Designing a minibinder against SycN

The surface in question is a sheet of strands, with flanking helices and loops, on SycN, a type III secretion chaperone from Betaproteobacteria. An 86-residue minibinder covers it with a short strand and two helices. All structures and binding outcomes here are computed predictions, not measurements.

Target: MTPMIASTLEEFGRSIGMDALATDATGTLSLRLGRERRLSFHASNTGVLLMLSAPLAAGNQLETKCRALTLCRLSQGWHLPVRAGLTSDGHLVFTTQLEAREFRLHVLEQACELLGHLHDQIHFQG

Starting binder: DISKYEKNISGYDILKQAVLQILAEKVDEALKKVKDKKIVKKKLKAYVKILDKFSKKTKKGENEEEVLEIFQKLVKDLIKEIEKEA

Predicted starting complex, target first:
Amino acid sequence: MTPMIASTLEEFGRSIGMDALATDATGTLSLRLGRERRLSFHASNTGVLLMLSAPLAAGNQLETKCRALTLCRLSQGWHLPVRAGLTSDGHLVFTTQLEAREFRLHVLEQACELLGHLHDQIHFQG
Amino acid sequence: DISKYEKNISGYDILKQAVLQILAEKVDEALKKVKDKKIVKKKLKAYVKILDKFSKKTKKGENEEEVLEIFQKLVKDLIKEIEKEA
């Protein structure tokens, strides 16, 4: 893990009231946000894969997944490239890849806001 | 209420999402060229079926590398099918 990534995670931890945020030996860190959401980081030499996952509401899941894919199309004009996927436990995940040199607190906070907004849009449209 | 998980997201899930970052961009590029909205919707449904299939196949005893290769192949085949509609 680069010193910049480690420093940014420490800053993020302080901003949310958590000391000593760091990845494990494989470069991974997961945080529970409230009851349903998991924010996950995977750090590598090239940057950080940021993942925000949440369970899918019952009912009409095919349509919801299609809407999630549509929300991530480039034509939507988000300031970061975002993708939708499914985790092994069947949760909906929105992801973005952040470059190491741009992995700073303000970029991380904006990315978290965007991924959260995508989940919010899915819940309101459902 | 923010807290750490004791168990992080699995390495296989990480690899799957990393591969998806690349392939989903190519799916989007192909769909951009398709003018018929009904075809776009049909292809998005096909993409969801691939995602569903591979969210359910990471159980004990499976060779994760072989599963990921099949996943990649199915998505690449979908891209080719979308390109025929452009």

Each mutant is compared with the template, the best design so far. Mutations are always in the binder, and target residues are marked as such.

1. Q: G11, in the first helix, has no steady target contact. Is G11E a predicted upgrade? A: Yes, and it becomes the template. E11 makes no steady contact either, though binder L51 gains packing against target L86. Glutamate may stabilize the helix better than flexible glycine.

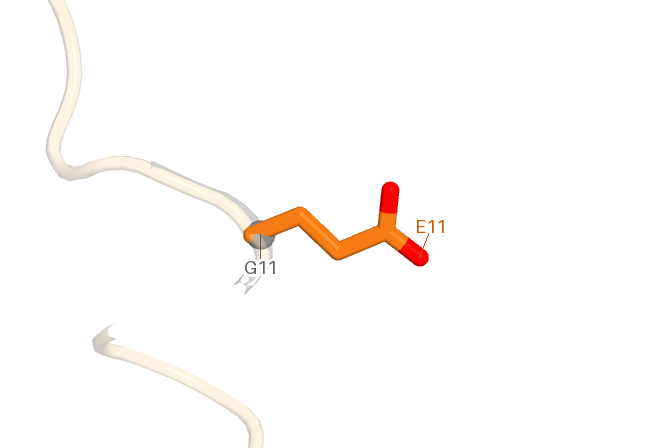
G11E, with no target residue near enough to draw; close-ups show old side chains gray, new ones orange and target residues blue. Here and below, any dashes link polar atoms that lie close in one sampled model; some don't hold up in repeat predictions, and the text doesn't count them.

2. Q: D1 pairs backbones with target G34, Q21 hydrogen-bonds to target T95 amid L49, R83, T96 and Q97, and K41 salt-bridges target E63. With D1S, Q21N and K41E, is predicted binding stronger or weaker? A: Weaker. S1 keeps its pairing, but N21 reaches only target R83 and T95, and E41 loses the bridge. Shorter reach and reversed charge could both contribute.

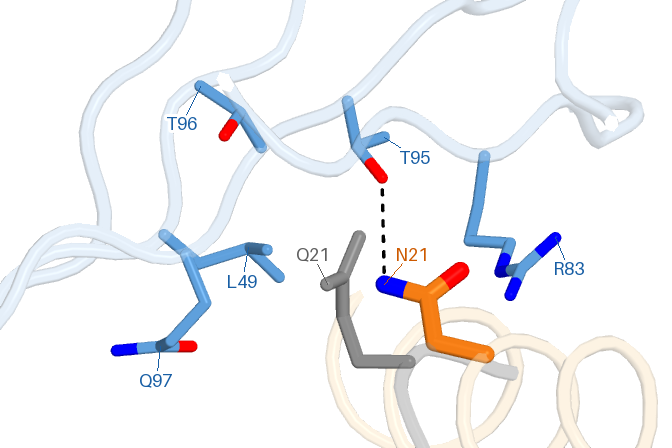
Q21N with target L49, R83, T95, T96 and Q97.

3. Q: Q21 sits against the sheet, K43 has no steady contact, and K45 touches target L62. Is the Q21S, K43A, K45E mutant predicted to bind more strongly? A: No, it appears to bind more weakly. E45 touches target L62 and C66, and A43 remains free, but S21 only grazes target R83. Again, position 21 may need more length.

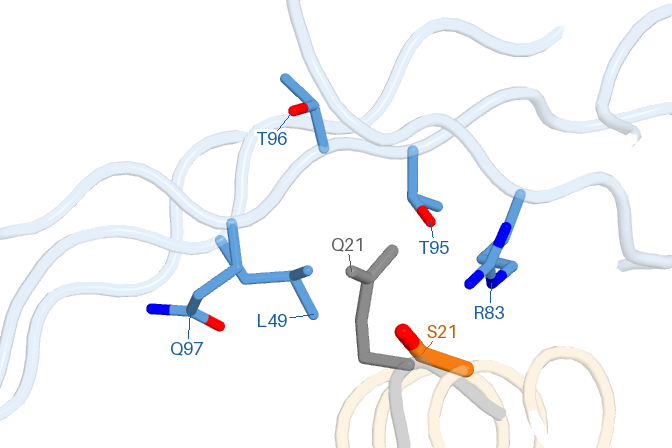
Q21S with target L49, R83, T95, T96 and Q97.

4. Q: I14 rests on target T28 and H42, A24 meets target R83, and K41 bridges target E63. Are I14M, A24V and K41H a predicted upgrade? A: No, a large downgrade. M14 contacts target S40, H42 and M51, V24 stays at target R83, and H41 hydrogen-bonds to target E63. Binder I9 and D13 lose packing, so added bulk may displace the helix, but no single mutation can be blamed.

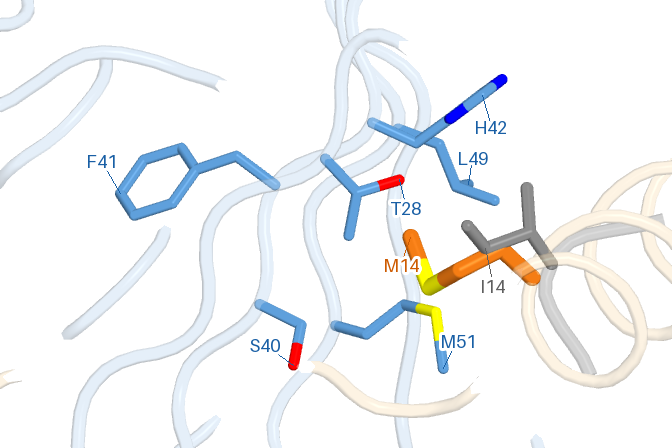
I14M with target T28, S40, H42 and M51.

5. Q: I2 nestles among target I16, M18, L31 and L33, L20 skims target R83 to G85, and Q21 bonds to target T95. Do I2N, L20Q and Q21H make predicted binding stronger or weaker? A: Stronger, and all three enter the template. Q20 hydrogen-bonds to the backbone of target L86, while H21 keeps the bond to target T95 and lies against R83 and T96. The binder's strand slips by one residue, so N2, K4 and E6 now pair with target G34, R32 and S30. These polar matches may help, though the credit cannot be divided.

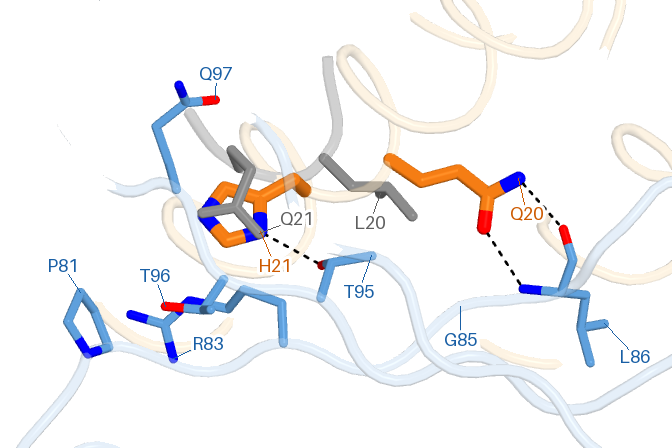
Q21H and L20Q with target R83, G85, L86, T95 and T96.

6. Q: A18, in the first helix, just brushes target L49. Is A18M predicted to bind more strongly? A: No, it appears comparable, and the template stays. M18 only brushes target H42 and L49, suggesting a position at the interface's rim.

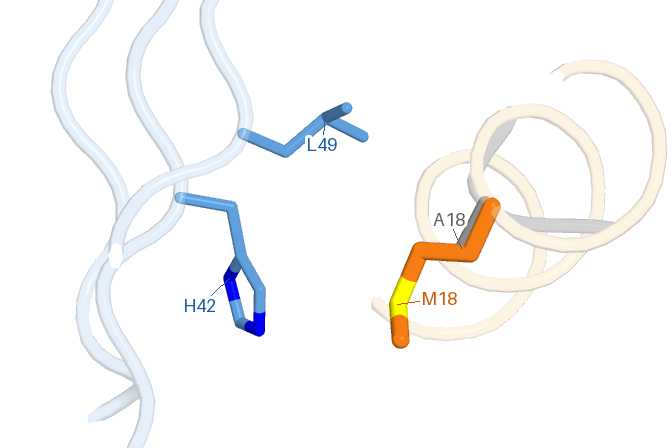
A18M with target H42 and L49.

7. Q: K45, in the second helix, lies against target L62 and C66. Is K45I a predicted upgrade? A: No, more of a sidegrade. I45 keeps target L62, while binder K41 takes up C66. Lysine's carbon chain probably supplies enough nonpolar surface already.

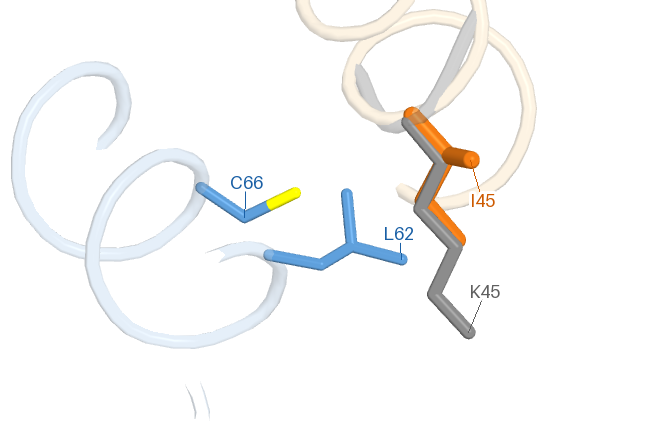
K45I with target L62 and C66.

8. Q: N8 hydrogen-bonds to target D24 and the backbone of T28 and S30, L31's backbone bonds to target R73, and K57 bridges target D89. With N8E, L31F and K57R, is predicted binding stronger or weaker? A: Weaker. E8 bridges target R38 but leaves D24 and T28, F31 barely reaches target R73, and R57 loses the bridge. Binder K4 also loses its strand pairing, so the new charge pair may not repay the disruption.

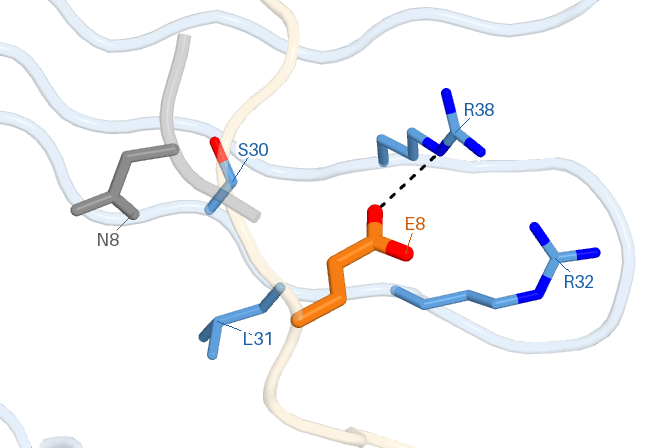
N8E with target S30, R32 and R38, the old binder laid onto the new pose.

9. Q: Q17 touches target M51 and hydrogen-bonds to the backbone of target L86. Is Q17I predicted to bind more strongly? A: No, it appears comparable. I17 keeps the packing without the bond; perhaps its nonpolar fit compensates.

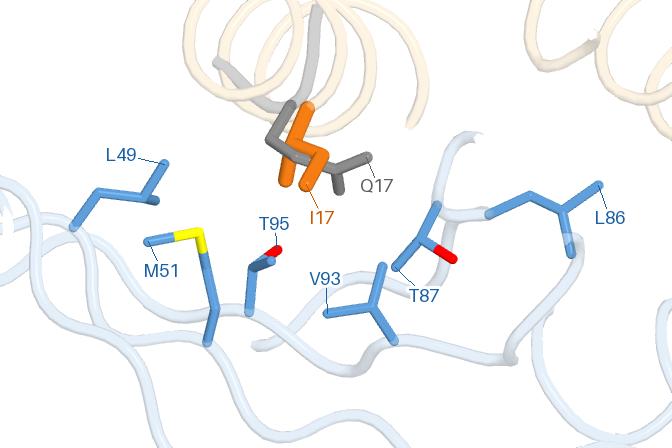
Q17I with target L49, M51, L86, V93 and T95.

10. Q: N2 pairs backbones with target G34. Is N2Y a predicted upgrade? A: No, a sidegrade, so N2 stays. Y2 settles among target F12, I16, L31 and L33, and the strand returns to its original alignment. A hydrophobic residue here seems to favor that alignment, with no net gain.

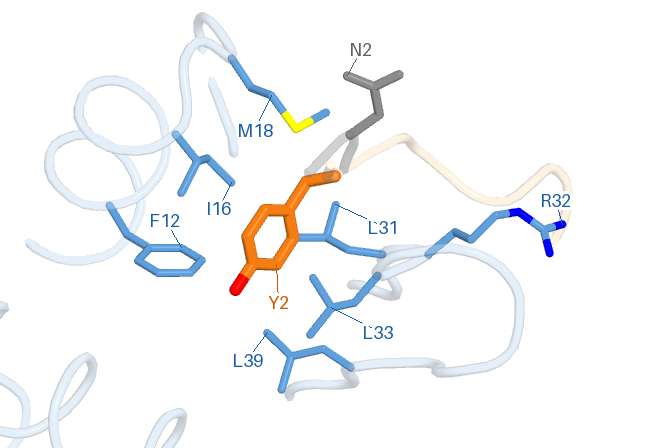
N2Y with target F12, I16, L31 and L33.

11. Q: D1, at the chain's tip, now has no steady contact. Does D1N make predicted binding stronger or weaker? A: Neither; about equal. N1 is also unengaged, so this charge probably matters little.

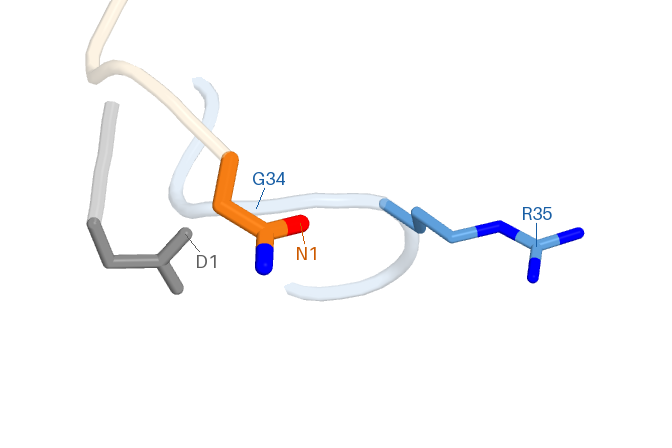
D1N with target G34 and R35, the old binder laid onto the new pose.

12. Q: E25 touches target R83, K37 has no steady partner, and L44 rests on target L69. Is the E25K, K37E, L44Q mutant predicted to bind more strongly? A: No, it appears comparable. K25 and Q44 keep those contacts, and Q44 adds a hydrogen bond to target T70. E37 bridges target R73 while binder D28 loses that bridge, plausibly an even trade.

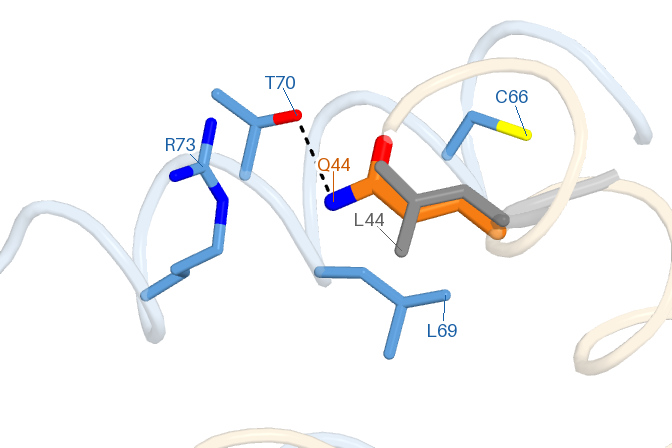
L44Q with target C66, L69, T70 and R73.

13. Q: K4 pairs with target R32, N8 bonds to target D24, T28 and S30, and L31's backbone bonds to target R73. Are K4T, N8L and L31Q a predicted upgrade? A: No, a large downgrade, with no reliable placement on the target. Leucine cannot make asparagine's side-chain hydrogen bonds, which is one possible cause.

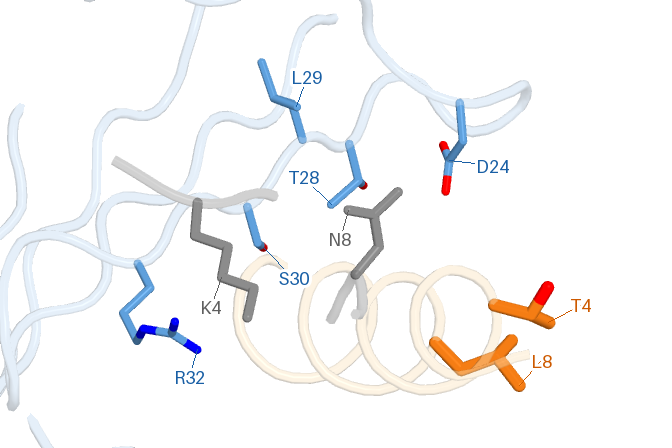
N8L and K4T laid onto the template's pose, with target D24, T28, S30 and R32.

14. Q: D1 is unengaged, K7 grazes target S30, and Y47 lies on target L69. With D1S, K7L and Y47N, is predicted binding stronger or weaker? A: Much weaker, and the binding position becomes uncertain. Losing the aromatic ring could hurt the interface or the binder's fold, but Y47N is not tested alone.

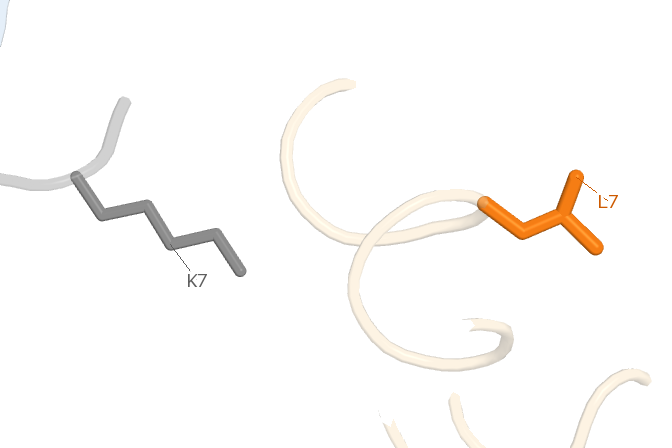
K7L laid onto the template's pose, with no target residue near enough to draw.

15. Q: A18 lightly touches target L49. Is A18I predicted to bind more strongly? A: No, it appears comparable. Like methionine, isoleucine only skims target H42 and L49, so there seems to be no pocket to fill.

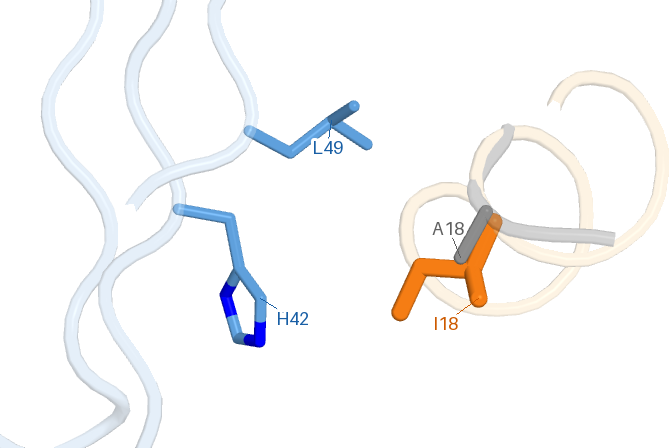
A18I with target H42 and L49.

16. Q: A24, in the first helix, sits against target R83. Is A24D a predicted upgrade? A: No, a large downgrade, leaving no trustworthy pose. Aspartate might seem suited to arginine, but this result and the mutant carrying A24V suggest little room here. Burying a charge could add to the cost.

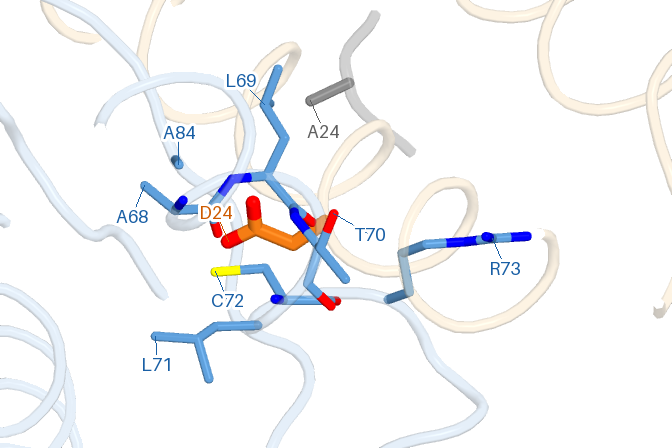
A24D laid onto the template's pose, with target L69, C72, R73 and A84.

17. Q: K7 grazes target S30, D28 bridges target R73 and R83 and bonds to the backbone of L74, and K41 grazes target E63. With K7L, D28L and K41E, is predicted binding stronger or weaker? A: Much weaker. L7 remains peripheral, E41 has no steady contact, and L28 merely rests on target R73. Losing D28's polar network is a likely contributor, though binder E6 also loses packing.

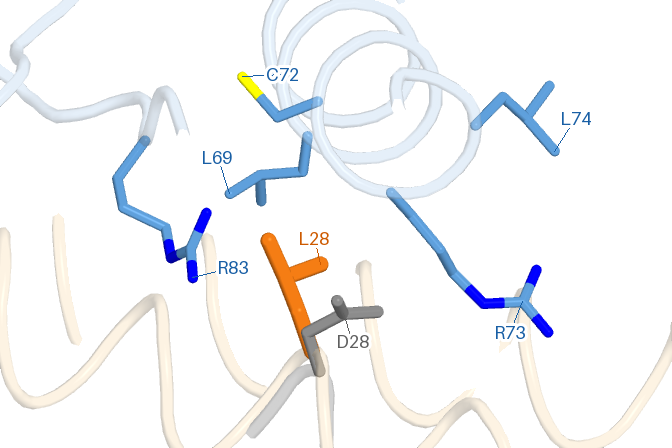
D28L with target L69, R73, L74 and R83.

18. Q: E6 pairs backbones with target S30 and salt-bridges target R32 and R38. Is E6L predicted to bind more strongly? A: No, it appears to bind far more weakly, with no dependable pose. Leucine cannot balance those arginines, so the glutamate probably anchors the strand.

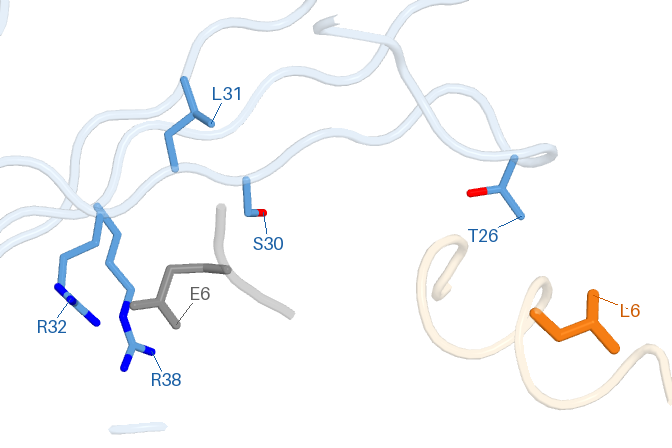
E6L laid onto the template's pose, with target S30, L31, R32 and R38.

The best design is mutant 5, carrying I2N, G11E, L20Q and Q21H. Its interface is modelled with confidence, and it is predicted to bind better than the start.

Final binder: DNSKYEKNISEYDILKQAVQHILAEKVDEALKKVKDKKIVKKKLKAYVKILDKFSKKTKKGENEEEVLEIFQKLVKDLIKEIEKEA

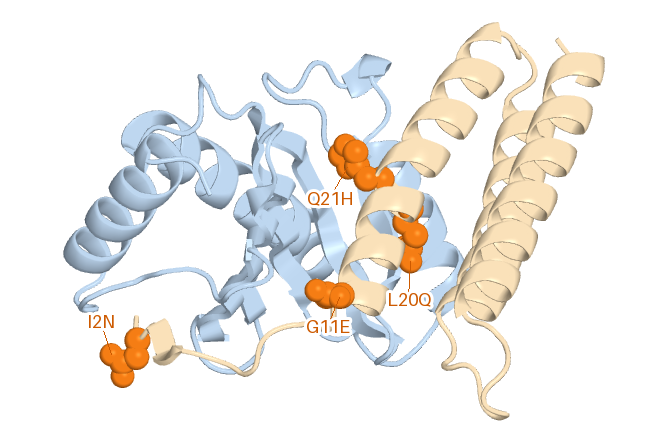
The final complex, with the target pale blue, the binder pale orange and the changed side chains as orange spheres.

So what does SycN want? The predictions favor a binder strand paired with target S30 to G34, with acidic E6 facing target R32 and R38. In the first helix, they favor small, uncharged A24 and helix-friendly E11. These preferences rest on single mutations.

Combined mutations more tentatively favor hydrogen-bonding N8 near target D24, Q20 at the backbone of target L86, a sizeable polar residue such as H21 at target T95, and acidic D28 between target R73 and R83. In the second helix, L44, K45, Y47 and V48 cover the largely nonpolar patch around target L62, C66 and L69.

The predictions argue against leucine at binder position 6 and aspartate at 24 and, less certainly, against shortening 21 or replacing N8, D28, K41 or Y47. The hydrophobic swaps tried at binder positions 2, 17, 18 and 45 bring no predicted gain.